# Tuning a nanobody against a SaV-like target

The SaV-like target, possibly a single domain: MTPKGKAINLFNSYVKLLPLGSNVERAKQCALIAVDEILNNRPIRPSPLPCASLDECIEQAAIYWKQVKQEIEIL

The starting nanobody: QVQLVESGGGLVQAGGSLRLSCAASGSISRILEMGWYRQAPGKQRELVAAILIGDELAYADSVKGRFTISRDNAKNTVYLQMNSLKPGDTAVYYCNLNQNYRKRIPSYWGQGTQVTVSS

Here is the predicted structure of the unmutated complex.
């Protein structure tokens, strides 16, 4: 899934869970917190490019999730 | 500023149908969510139906199969077709719009339209 597609899925998931329609800004905040937590735990997936070592997989996954974060920020 | 004008509410017998309309006007940019919420006396406001980013639709479980949300982008208008109405659908129905405007997500609400379903 592309970073933009993941960002939309995360955002829409939080919009559907929050009880009042005025919470769309909070849904954005929740999605950003979720991605920051993923990044803080050194993810190894997804890898946009093939990786031959654990360190390379961590670097590739960080690129992906940073791109997801950027897409959420501009929503 | 965005203004939302709701119409189509009223009194209807159980099993009947109503169609709600919400026309948006003003400084409309990139809509993130537009749809309908309802509030019955003594209860919390709840989602009924909404159109999300990517035209993803959301419905409350209690209305799935009976209510349909749709939109007319040329008129910035959303519709809620309510079929097979039940007394439990009695509430004030509010239109809501959330948009991305100047790096904020302002939220706008209509004044509400009463829907009353008699048994």

The target site combined a helical face (Ile8, Phe11, Asn12, Val15, Lys16), a loop from Leu20 to Asn23, the next helix (Val24, Glu25, Lys28), and the C-terminal Ile74 and Leu75. Numbering is sequential along each chain, not an antibody scheme.

All structures and binding effects here are computed estimates that would need confirming by experiment. Each variant was built on the best design so far, the incumbent, and compared with it.

## The Gly21 loop and the hydrophobic patch

The variant with leucine 32 to phenylalanine and asparagine 98 to aspartate, modelled with the target, was seemingly a far weaker binder. It had no reliable pose. In CDR1, Leu32 had rested against the target's Phe11, Val24 and Leu75, while Asn98 in CDR3 hydrogen-bonded to the target's Gly21 backbone. A ring might crowd that patch, and aspartate cannot donate to a carbonyl, but neither swap was isolated.

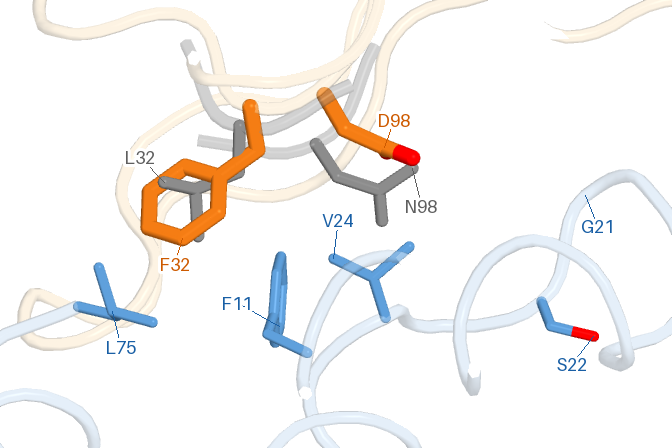
Leucine 32 to phenylalanine and asparagine 98 to aspartate, with old side chains gray, new ones orange, and target Phe11, Gly21, Val24 and Leu75 blue. Throughout, dashed lines are the polar contacts of just the one model drawn; a bond that most other predictions lack is treated as absent in the text.

Changing asparagine 98 to glutamine and isoleucine 105 to phenylalanine increased the predicted affinity. Gln98 kept the Gly21 bond and added bonds to the target's Asn23 and Val24, presumably through its longer reach. Phe105, also in CDR3, covered the target's Val24, Glu25 and Lys28 as isoleucine had. The framework lost a little loop packing, and both swaps entered the incumbent.

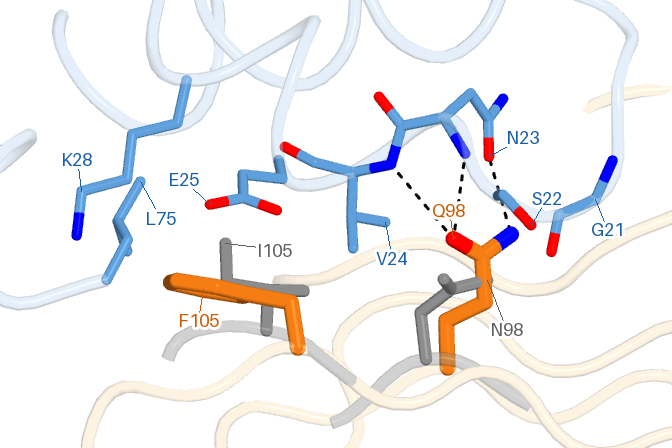
Asparagine 98 to glutamine and isoleucine 105 to phenylalanine, with target Gly21 through Glu25 and Lys28.

Isoleucine 53 to methionine with asparagine 100 to histidine was compared next, and its predicted binding was judged far worse. No convincing complex emerged. Ile53 in CDR2 had packed against the target's Ile8 and Phe11, and Asn100 in CDR3 had bonded to the target's Leu75 backbone. Either fit could have been disturbed.

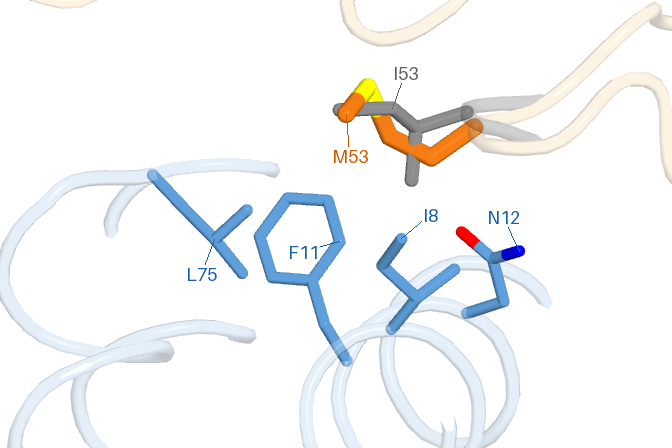
Isoleucine 53 to methionine, with target Ile8, Phe11, Asn12 and Leu75.

## The C-terminal edge and the loop's flank

A variant combining arginine 30 to leucine, glutamate 56 to tryptophan, glutamine 98 to leucine and asparagine 100 to valine seemed a far weaker binder when modelled. Its placement was uncertain. Arg30 had bonded to the target's Ile74 backbone, and Glu56 had formed a salt bridge with the target's Lys16. Hydrophobic replacements could reproduce neither these links nor the hydrogen bonds of Gln98 and Asn100, a plausible explanation.

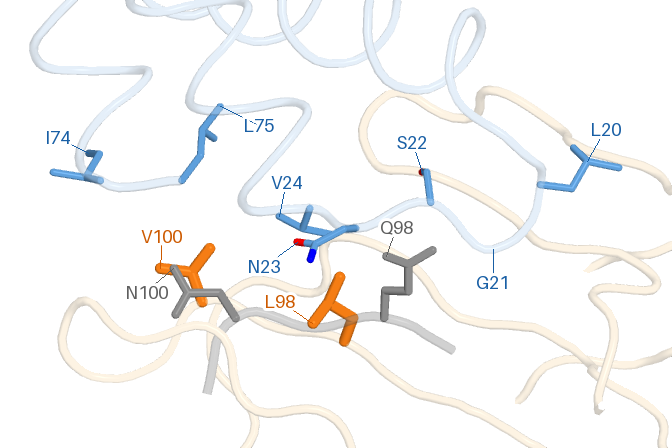
Glutamine 98 to leucine and asparagine 100 to valine, with target Leu20 through Val24, Ile74 and Leu75.

Swapping arginine 30 to lysine, leucine 52 to tyrosine, asparagine 100 to leucine and serine 107 to tyrosine sharply decreased predicted affinity. There was no dependable pose. Leu52 had lain against the target's Asn12 and Lys16, and Ser107 had bonded to its Gly21 backbone. The tyrosines may have been too bulky, and leucine could not supply Asn100's bond.

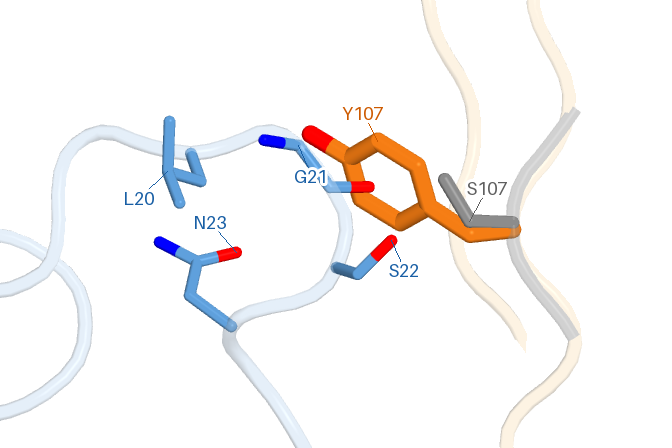
Serine 107 to tyrosine, laid onto the incumbent's pose, with target Leu20 through Asn23.

With arginine 30 to glutamine and serine 107 to isoleucine, modelled binding was judged far worse than the incumbent's. The complex could not be placed with confidence. Glutamine might fall short of the target's Ile74, and isoleucine has no hydroxyl to offer its Gly21.

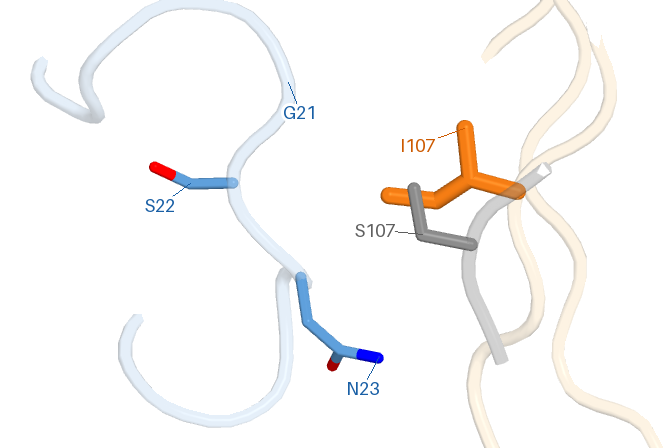
Serine 107 to isoleucine, with target Gly21, Ser22 and Asn23.

The variant carrying glutamate 33 to methionine, glutamate 56 to aspartate, asparagine 100 to arginine and serine 107 to asparagine was seemingly a stronger binder in the model. Arg100 kept the bond to the target's Leu75 despite nearing its positive Lys28, and Asn107 kept the Gly21 bond. Asp56 retained the Lys16 salt bridge but let go of the target's Asn12. Met33, like the glutamate, only grazed the target's Val15 and Val24, though removing charge there may have helped. The binder's Gln98 shifted its bonding from Asn23 to Ser22 on the target loop. No swap could be credited alone, and all were carried forward.

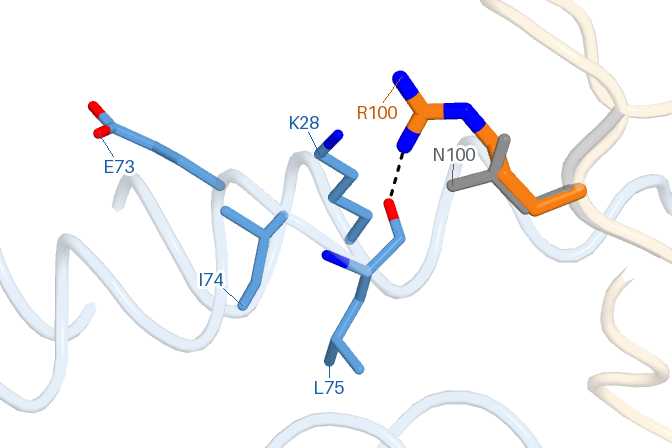
Asparagine 100 to arginine, with target Lys28, Glu73, Ile74 and Leu75.

## CDR2, the first helix and the surrounding contacts

Changing glycine 54 to asparagine and alanine 58 to tyrosine lowered the predicted affinity. Asn54 gained packing against the target's Ile8, and Tyr58 met its Lys16 as alanine had. The contacts did not explain the loss, although replacing glycine can strain a turn.

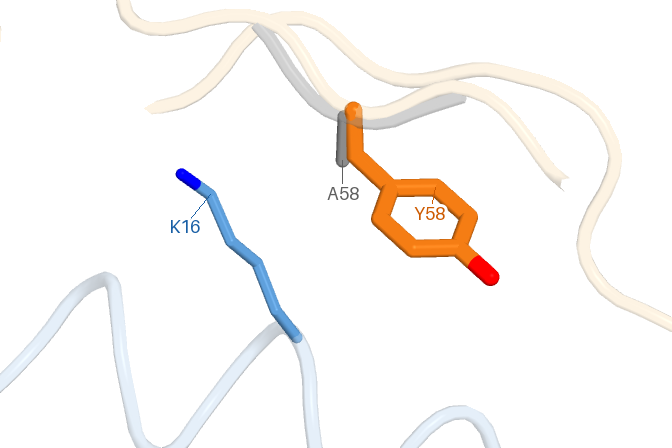
Alanine 58 to tyrosine, with target Lys16.

Arginine 30 to methionine, isoleucine 53 to leucine, aspartate 56 to glutamate and phenylalanine 105 to proline together gave predicted binding that was judged far worse. Met30 lost the bond to the target's Ile74, though Arg100 picked one up. Pro105, lacking a backbone NH, lost phenylalanine's bond to the target's Asn23 and its packing on Lys28 and Leu75. Gln98 also released the target's Gly21. These losses apparently outweighed Leu53 reaching the target's Leu75 and Glu56 regaining its Asn12.

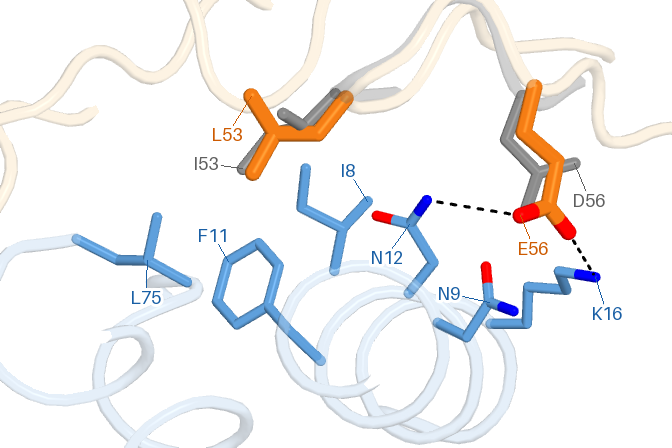
Isoleucine 53 to leucine and aspartate 56 to glutamate, with target Ile8, Phe11, Asn12, Lys16 and Leu75.

The leucine 52 to arginine, arginine 100 to leucine variant looked a far weaker binder when modelled. It found no credible pose. Arg52 would put positive charge beside the target's Lys16, where leucine had packed, and Leu100 had no side-chain donor for the target's Leu75 backbone.

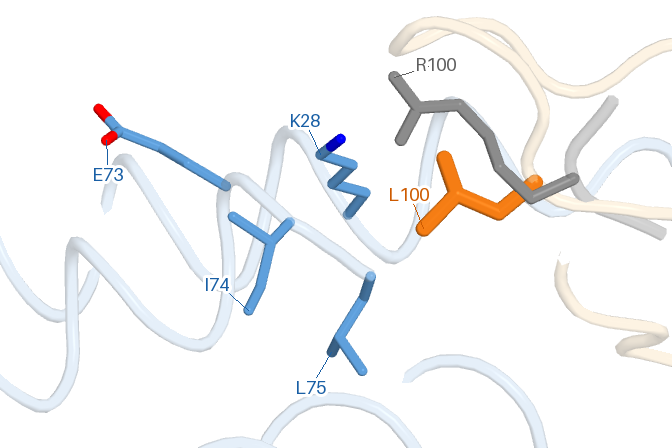
Arginine 100 to leucine, with target Lys28, Glu73, Ile74 and Leu75.

Swapping isoleucine 53 to leucine and lysine 103 to arginine left predicted affinity about the same. Leu53 gave up the target's Ile8 but kept its Phe11, along with a main-chain bond to its Asn12. Position 103 made no lasting contact either way. Leucine thus appeared tolerable at 53, but the incumbent stayed.

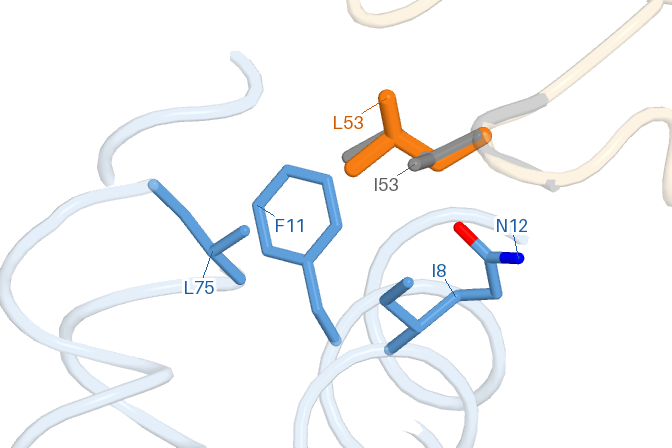
Isoleucine 53 to leucine, with target Ile8, Phe11, Asn12 and Leu75.

For arginine 30 to asparagine, isoleucine 53 to leucine, glutamine 98 to asparagine and arginine 100 to asparagine, computed binding was judged worse. Asn30 lost touch with the target, and Asn98 kept Val24 packing but none of glutamine's backbone bonds. Asn100 still bonded to the target's Leu75. Since Leu53 had seemed harmless, the shortened polar side chains were the likelier cause.

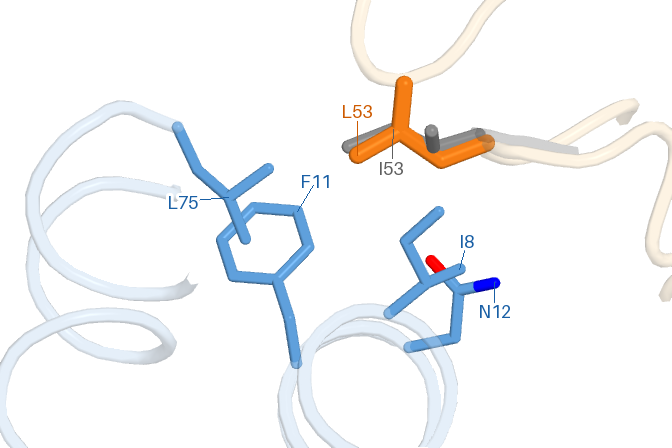
Isoleucine 53 to leucine, shown beside target Ile8, Phe11, Asn12 and Leu75.

The variant with aspartate 56 to glutamate, glutamine 98 to asparagine, arginine 100 to asparagine and phenylalanine 105 to isoleucine was modelled as a far weaker binder. These swaps restored starting residues. Asn98 again lacked the loop bonds, and Ile105 lost the target's Asn23, Lys28 and Leu75. Glu56's recovered bond to the target's Asn12 apparently could not make up for the looser CDR3 grip.

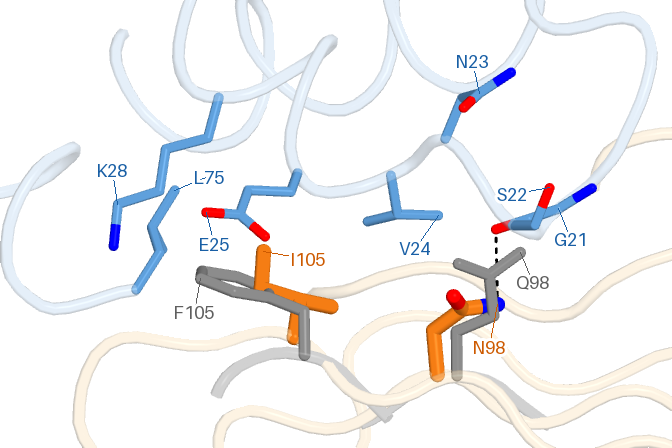
Phenylalanine 105 to isoleucine and glutamine 98 to asparagine, with target Gly21 through Glu25, Lys28 and Leu75.

Changing isoleucine 53 to threonine and asparagine 107 to leucine greatly reduced predicted affinity. The smaller, polar Thr53 kept the target's Ile8 but lost Phe11. Leu107 merely brushed the target's Gly21, and Gln98 lost its bonds to Gly21 and Ser22. Despite some gains elsewhere, both the hydrophobic face and the loop seemed less well held.

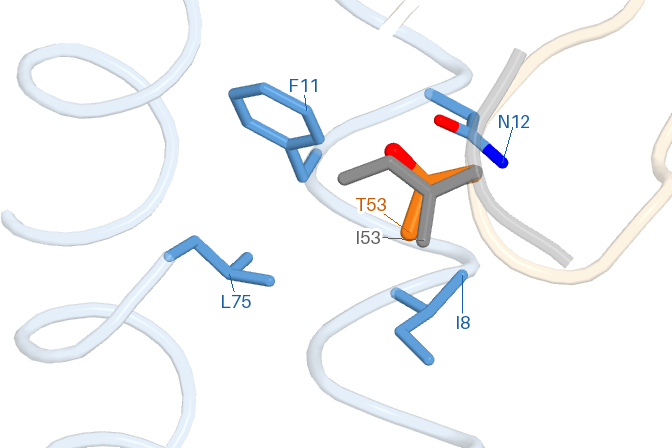
Isoleucine 53 to threonine, with target Ile8, Phe11, Asn12 and Leu75.

Arginine 30 to glutamate, leucine 52 to tryptophan, arginine 100 to aspartate and phenylalanine 105 to lysine yielded modelled binding judged far worse. The pose was unreliable. Acids at 30 and 100 would suit the target's C-terminal oxygens poorly, Trp52 might crowd its first helix, and Lys105 would trade aromatic packing for charge near its Lys28.

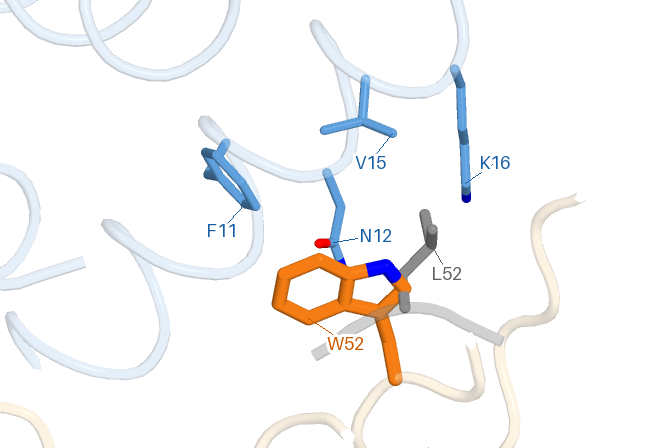
Leucine 52 to tryptophan, with target Phe11, Asn12, Val15 and Lys16.

A variant with arginine 30 to valine, leucine 52 to asparagine, aspartate 56 to glycine and leucine 57 to serine was predicted to be a far weaker binder. No trustworthy arrangement appeared. The swaps removed the side chains that bonded the target's Ile74, covered its Val15 and paired with its Lys16. Leu57 had been only marginally in contact.

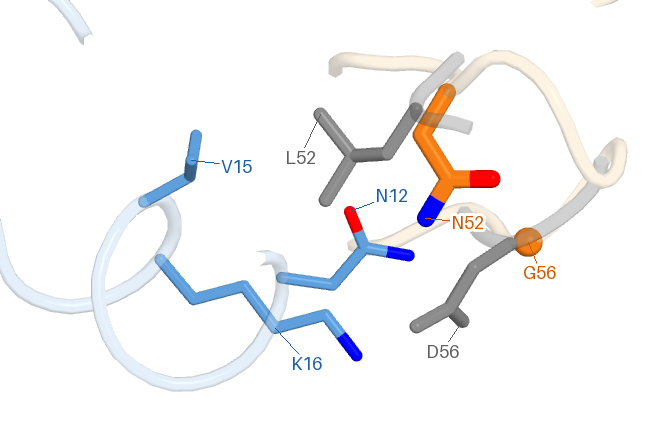
Leucine 52 to asparagine and aspartate 56 to glycine, laid onto the incumbent's pose, with target Asn12, Val15 and Lys16.

Swapping leucine 52 to arginine, isoleucine 53 to lysine, glutamine 98 to aspartate and phenylalanine 105 to isoleucine cut the predicted affinity steeply. The model settled on no firm pose. Positive charges would have replaced hydrophobic packing near the target's Phe11 and Lys16, and Asp98 lacked glutamine's reach and donor group.

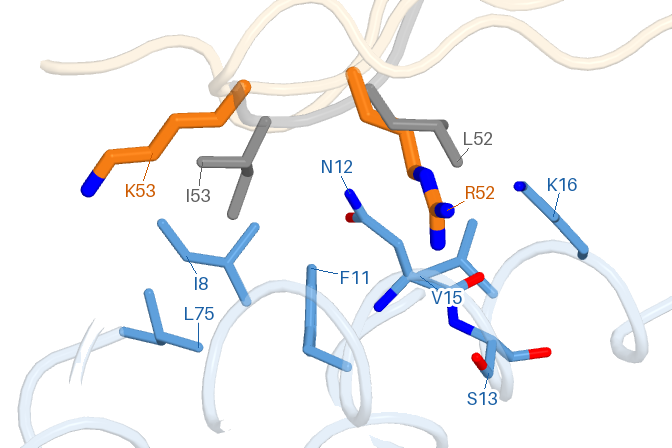
Leucine 52 to arginine and isoleucine 53 to lysine, laid onto the incumbent's pose, with target Ile8, Phe11, Asn12, Val15 and Lys16.

## The whole interface

The best design overall carried Met33, Asp56, Gln98, Arg100, Phe105 and Asn107: QVQLVESGGGLVQAGGSLRLSCAASGSISRILMMGWYRQAPGKQRELVAAILIGDDLAYADSVKGRFTISRDNAKNTVYLQMNSLKPGDTAVYYCNLQQRYRKRFPNYWGQGTQVTVSS

It was predicted to bind far better than the start, with moderate confidence in the interface.

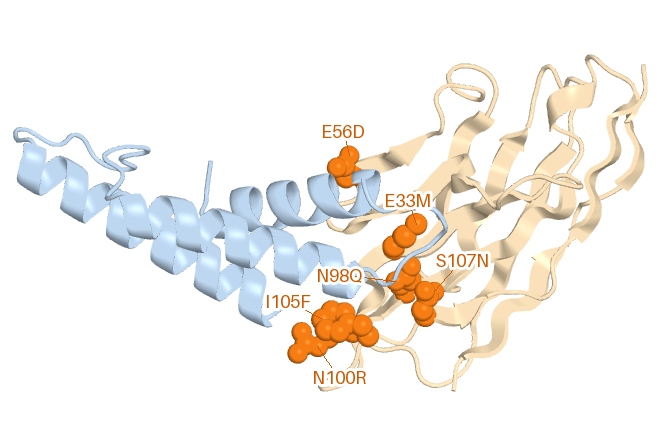
The final complex, with the target pale blue, the binder pale orange and the changed side chains as orange spheres.

The predictions favored hydrogen bonding to the target's exposed backbone. For its Gly21 to Val24 stretch, that meant glutamine at binder position 98 and a small polar residue at 107. For its C-terminus, it meant Arg30 and a donor at 100, arginine in the best design.

They also favored medium-sized aliphatic residues against the target's Phe11, Val15 and Val24: Leu32, Leu52, and isoleucine or leucine at 53. An acid at 56 suited the target's Lys16, and Phe105 covered its Glu25, Lys28 and Leu75, while the binder's Tyr37 and Trp109 flanked the loop.

The predictions disfavored hydrophobic or acidic replacements for the hydrogen-bond donors, a shorter side chain at 98, and bulk or positive charge at 52. Because every variant combined swaps, these preferences remained inferences about individual positions.